A phenylalanine on one of the target's helices lies at the heart of this site, with side chains from both antibody chains gathered around it. The target is a gene transfer agent family protein from Paracoccus, and the binder is an antibody Fv. Every structure and every effect on binding described here is computed, not measured.

Target sequence: MLALTMTWPGGEHPFRLALAQLEGLQQKTDAGPEWLLFRLQSGQWLATEIFETLRFGLIGGGMGDSEAARLVGNALDRHPLISFKVPALQVLTAALYGPLDDMPGKQTLASEETPETTPEES

Starting design: VH: QVELVQSGAEVKKPGESLKISCKGSGYYFGAGMYGWVRQAPGKGLEWMGIIFPLSGETRYSPSFQGQVTISADKSISTAYLQWSSLKASDTAMYYCARHDILSGKFGLHYWGQGTLVTVSS VL: DIALTQPASVSGSPGQSITISCTGTSSNIGYGDYVSWYQQHPGKAPKLMIYEDSNRASGVSNRFSGSKSGNTASLTISGLQAEDEADYYCSSFDESIKTVVFGGGTKLTVL

This is the structural model for those sequences.
């Protein structure tokens, strides 16, 4: 999957959750990404879930481990936690569902179609 | 336009198996959480369980764990509810309902029309 | 099992306002999970009225409003009309069993 470049309270950066990042995120949150996405939508979000989603997303987008942790931590110190919910949802959604062009009715992501086929399983 | 269309009414005897379906259209099937809801005659709504059709992961309410199987087939945009051995107490209306993950608006915005299952000797 | 608590019935006259309560626990409403409200007319599928505590679903009259405080959510119907006569259910996610729960339902009678 291509990285999702997005603007968020910490700046504008490429985000991507490849397999290694998804495995790390699952271990840190004790939740698969589909379940994590659902929990974030259900009216609760843990600070750790937000932090780790954005941190692993930045790492998968090419940022170094230490820099990603510091950037997300600094952003969280300067802004209300709620302002990070939508960015975290967007990163997880891109990882699970990929580019819009491959999936009819997928309207919430503006993604460039990749040469590789979609995460969609029919 | 989003639709959930359920299979038709069923009349069964105790001990028989049954699989009912809920076919979705007008949206990406995999980007949803689907639930099954039971309503016994004259009773309220009971949540039975959920499925995430992309992964196939399910979660059951404690009362229904081991009593039914929830499944999905993404290739035909269909969720299923099945019993291996029906009981008379399974007589009820069964609804499927969907939360659209891509919209992010938490709630069951879409409901099937219901499937009446009657189990009698 | 875990269920949200609702009064079995409420009634009101046309034009009045009524409120239906929905009381949960610290593992659902009190934990901060969103509350949804559903209306069901006889023989029909439930219809979402309120989502995320207070947002009206598409096409729902502004006579319907939702609120939440602590462990309790409320659905208020103002300017009561005959077509509002139905069963009403609240719903929330429950953190202890990791799935959705419903309230027991409230029958609203008009007149």

Residues are numbered sequentially along each chain, not by an antibody scheme. Binder residues are marked heavy or light, and all others belong to the target.

The central phenylalanine is F38, initially surrounded by heavy M33, heavy F52, heavy H99, heavy F106 and light F93. The heavy chain also covers W35 and Y97, while the light chain meets the more polar stretch from Q41 to Q44.

## Round 1: light F93L

Swapping light F93L into CDR-L3 gives a better predicted binder. Leucine touches W35, F38 and S42, just as phenylalanine does. Elsewhere, heavy I50 loses contact with W35, and light K98 no longer sits near the like charge of R39. A smaller hydrophobic side chain may fit more comfortably here, though the contacts do not settle the cause. The swap is kept.

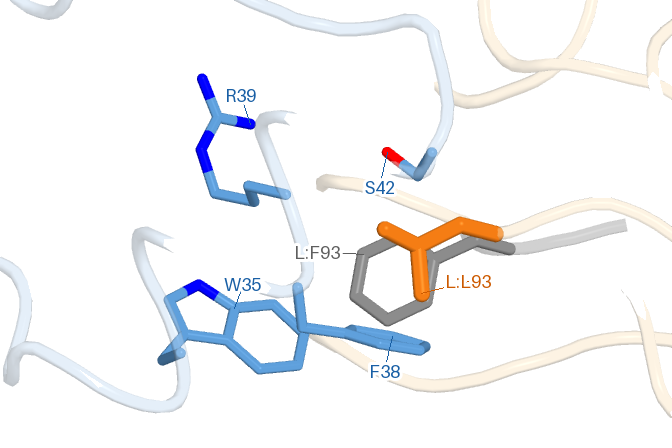
Light F93L beside W35, F38 and S42, with the old side chain in gray, the new one in orange and target residues in blue. Here and below, any dashes link polar atoms that lie close in one sampled model; the text goes by what most predictions agree on, which may be fewer bonds.

## Round 2: heavy L102S

With heavy L102S in CDR-H3, predicted affinity is lower. Leucine rests against L100 and K106, whereas serine finds no lasting partner, and light Y34 also loses its contact with Q41. A short polar side chain probably cannot replace that nonpolar surface, so leucine stays.

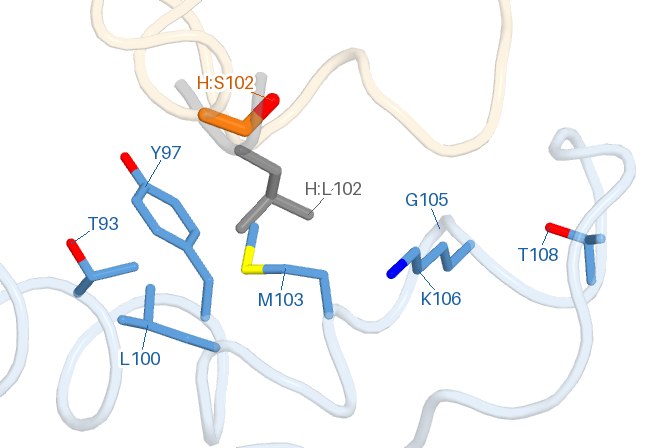
Heavy L102S, shown with target Y97, L100, M103 and K106.

## Round 3: light D33A

The modelled interaction gets stronger with light D33A in CDR-L1. Alanine gives up the aspartate's hydrogen bond to S42 but still touches Q44. As the binder shifts, light S27 and light L93 gain backbone hydrogen bonds to Q44, and light Y31 reaches L46. Trimming the charged side chain seems to let the light chain settle against this target loop. Alanine is carried forward.

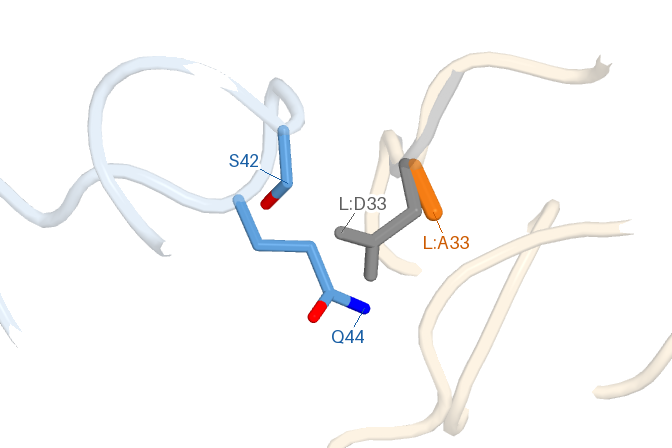
Light D33A near target S42 and Q44, with the old binder laid onto the new pose.

## Round 4: heavy I101L

Heavy I101L, in CDR-H3, is expected to help. Leucine retains the contacts with L37 and Y97 and the backbone hydrogen bond to Q41, and it also reaches F38. The pose adjusts, and light L93 lets go of W35. Moving the side chain's branch one carbon outward may suit the space between these helical residues. This swap joins the best design so far.

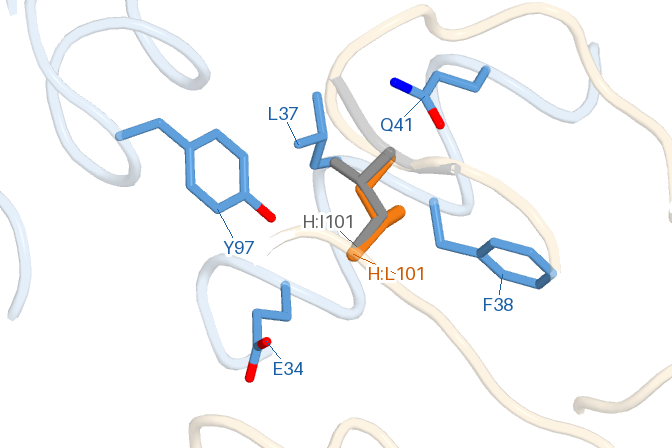
Heavy I101L among target L37, F38, Q41 and Y97, with the old binder overlaid on the new pose.

## Round 5: heavy Y28W

Predicted affinity is about the same after heavy Y28W in CDR-H1. Either ring lies against Y97, M103 and K106, so the larger one brings no new partner. Tyrosine is retained.

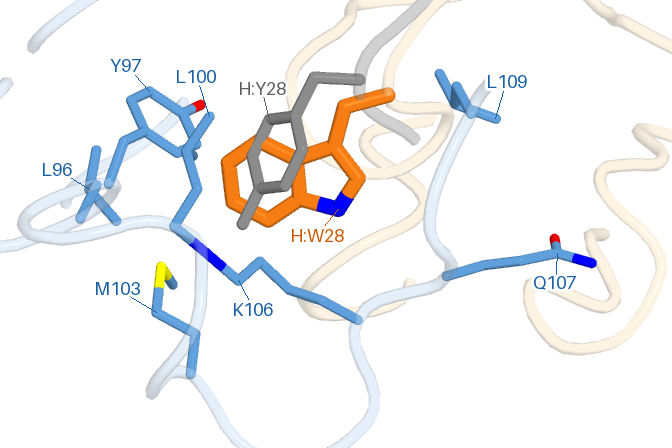
Heavy Y28W with target Y97, M103 and K106, the old binder superimposed on the new pose.

## Round 6: heavy K105R

Heavy K105R, in CDR-H3, leaves the modelled interaction essentially unchanged. Lysine only grazes S111, and arginine holds no steady contact, although light L93 regains W35. Exchanging positive side chains at the rim appears to matter little, and lysine stays.

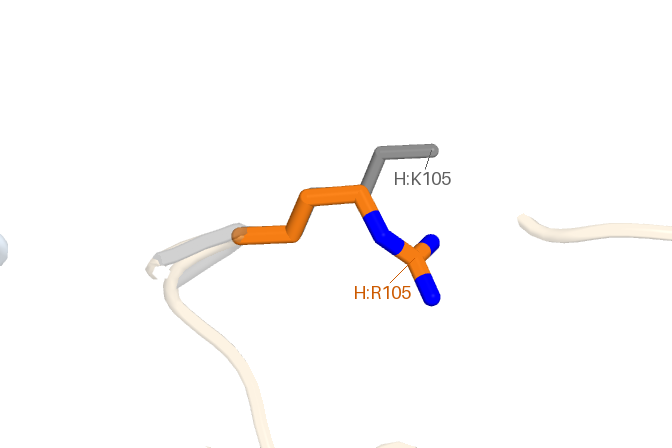
Heavy K105R, with the old binder laid onto the new pose and no target residue near enough to draw.

## Round 7: light V100I

The CDR-L3 swap light V100I makes neither a better nor a poorer predicted binder. Isoleucine's extra carbon turns a glancing touch on F38 into a fuller contact, apparently too small a gain to count. The design keeps valine.

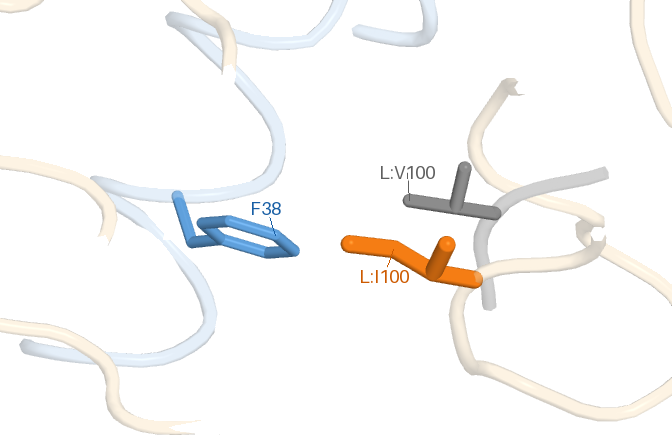
Light V100I next to target F38.

## Round 8: light E95P

Light E95P, also in CDR-L3, is expected to make little difference. In the best design so far, the glutamate forms a salt bridge with R39, while proline leans on Q44 instead. Meanwhile, light V100 meets F38, and light K98 is no longer close to R39. These changes may offset the lost salt bridge. The swap is not adopted.

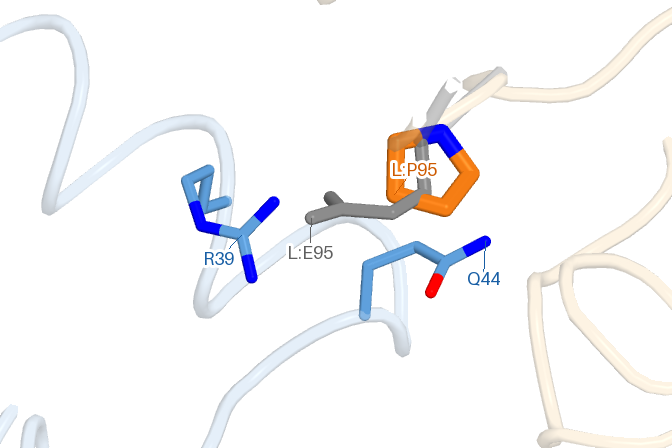
Light E95P alongside target R39 and Q44.

## Round 9: heavy D100G

Heavy D100G in CDR-H3 yields a far poorer predicted binder. The contacts do not explain this: aspartate merely brushes Q41, and glycine merely brushes E112. The shifted pose even adds a backbone hydrogen bond from heavy G32 to Y97, and brings heavy I50 onto F38 and heavy L54 onto E34. One possibility is that flexible glycine unsettles the loop that presents heavy H99, heavy L101 and heavy L102. Aspartate remains.

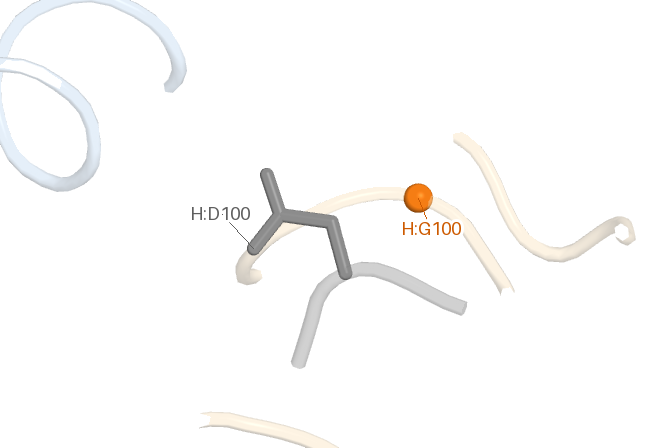
Heavy D100G, with the old binder overlaid on the new pose and no target residue within drawing range.

## Round 10: light Y51R

After the framework swap light Y51R, predicted affinity holds roughly level. Tyrosine has no consistent target partner, whereas arginine forms a salt bridge with E116, and light V100 closes on F38. A peripheral charge pair may barely repay the cost of shedding water. Tyrosine stays.

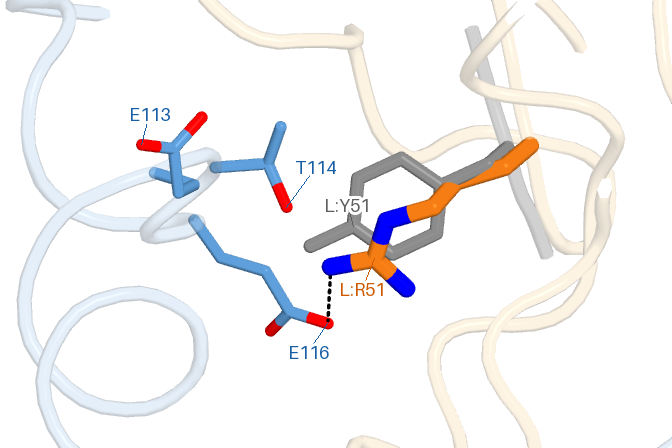
Light Y51R with target E113, T114 and E116.

## Round 11: heavy L102W

The modelled interaction gets weaker with heavy L102W in CDR-H3. Leucine at this stage touches Y97, L100 and K106. Tryptophan keeps L100 but trades the others for M103 and a backbone-to-backbone hydrogen bond with L109, while heavy L54 picks up E34. The bulky ring seems to fit this patch less well despite its new contacts, and it is set aside.

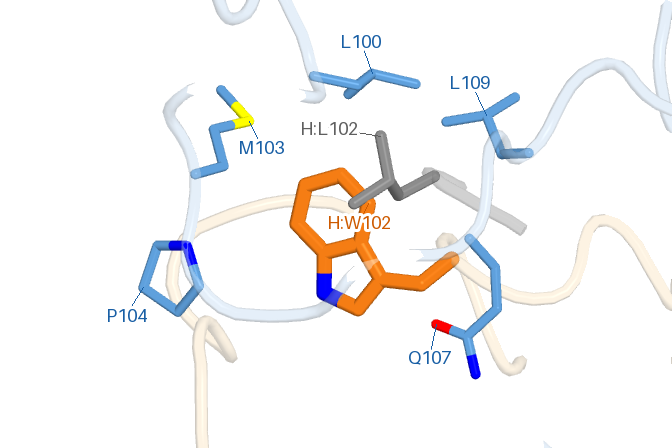
Heavy L102W near target L100, M103 and L109, the old binder superimposed on the new pose.

## Round 12: heavy R59W

In CDR-H2, heavy R59W is expected to hurt. Arginine lies against W35. Tryptophan does too and adds target A31, while heavy E57 gains a hydrogen bond to the backbone of target G32. Those gains leave the outcome unexplained, though a positive charge may be a better partner for the W35 ring. Arginine is kept.

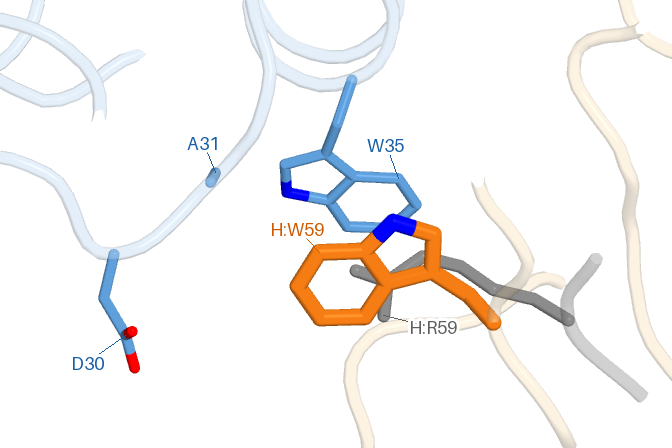
Heavy R59W beside target D30, A31 and W35.

## Round 13: heavy L102F

Predicted affinity is lower with heavy L102F in CDR-H3. Phenylalanine keeps Y97 and K106 but exchanges L100 for M103. The binder moves and heavy L101 loses F38, while heavy G32, heavy I50 and heavy L54 gain the same contacts as in round 9. Since serine, tryptophan and phenylalanine all fall short, the position probably prefers a medium-sized aliphatic side chain. Leucine stays in place.

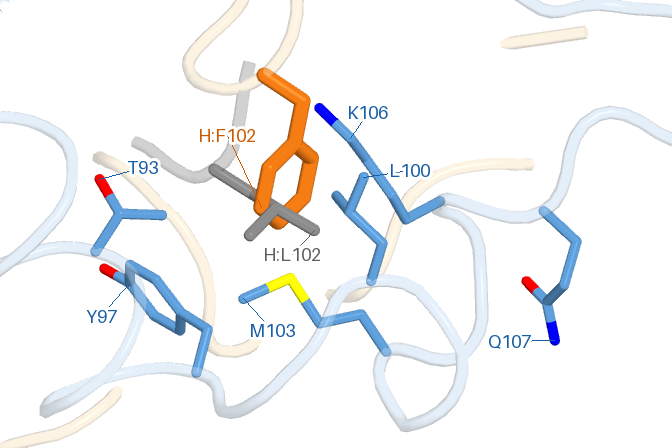
Heavy L102F among target Y97, L100, M103 and K106.

## Round 14: heavy L101Y

Heavy L101Y, next door in CDR-H3, makes the modelled interaction much weaker. Tyrosine preserves the backbone hydrogen bond to Q41 and the contact with Y97, but loses L37 and F38. In the altered pose, heavy I50 reaches F38 and heavy L102 leaves Y97. A space that accepts isoleucine and favors leucine is probably too tight for a long, rigid ring. The swap is dropped.

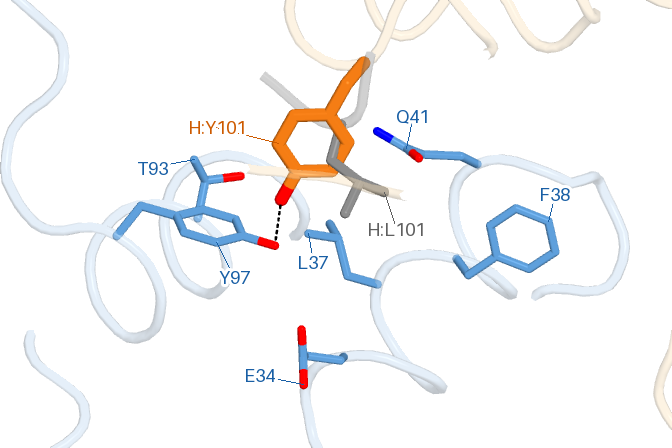
Heavy L101Y with target L37, F38, Q41 and Y97.

## Round 15: light D94R

Reversing a CDR-L3 charge with light D94R has no clear effect on predicted affinity. Aspartate skims Q44, and arginine finds no stable contact. As the pose shifts, light V100 replaces light L93 against F38, and heavy Y28 loses M103. The charge here seems to matter little, and aspartate is retained.

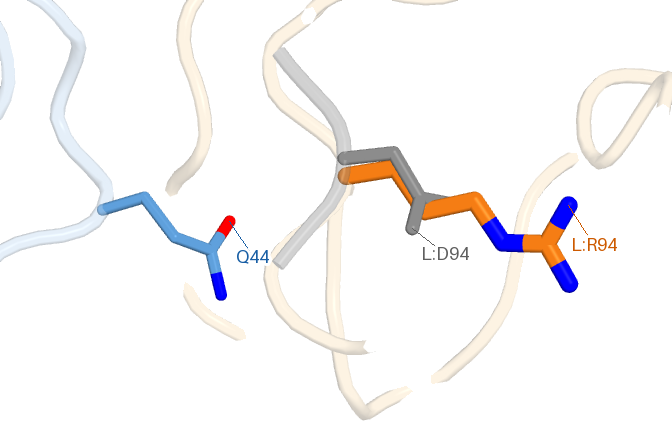
Light D94R near target Q44.

## The resulting design

The best design overall combines light D33A/F93L with heavy I101L. It is a far better predicted binder than the start, although confidence in its modelled interface is only moderate.

Final design: VH: QVELVQSGAEVKKPGESLKISCKGSGYYFGAGMYGWVRQAPGKGLEWMGIIFPLSGETRYSPSFQGQVTISADKSISTAYLQWSSLKASDTAMYYCARHDLLSGKFGLHYWGQGTLVTVSS VL: DIALTQPASVSGSPGQSITISCTGTSSNIGYGAYVSWYQQHPGKAPKLMIYEDSNRASGVSNRFSGSKSGNTASLTISGLQAEDEADYYCSSLDESIKTVVFGGGTKLTVL

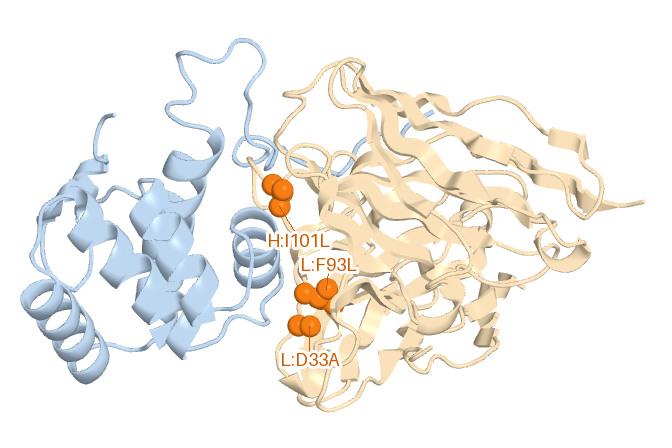
The whole final complex, with the target in pale blue, the binder in pale orange, and light D33A/F93L and heavy I101L as orange spheres.

## What this target wants

The predictions favor a closely fitted hydrophobic cover over F38, supplied by heavy M33, heavy F52, heavy H99 and heavy F106, with leucines at heavy 101 and light 93. Toward Y97, L100 and K106, they favor leucine at heavy 102, accompanied by an aromatic at heavy 28, where tyrosine and tryptophan do about equally well. Beside W35, arginine is preferred to tryptophan at heavy 59.

Hydrogen bonds border this core in the model: heavy S55 to E34, heavy H99 and the heavy L101 backbone to Q41, and light Y34 to S42 and K85. Alanine is preferred to aspartate at light 33, apparently because a small, neutral side chain lets the light chain engage Q44 and L46.

The predictions argue most strongly against glycine at heavy 100 and tyrosine at heavy 101, and also against serine or large rings at heavy 102. Changing charges at the rim is expected to bring little, so the modelled advantage lies with side chains sized to fit the core and its edge.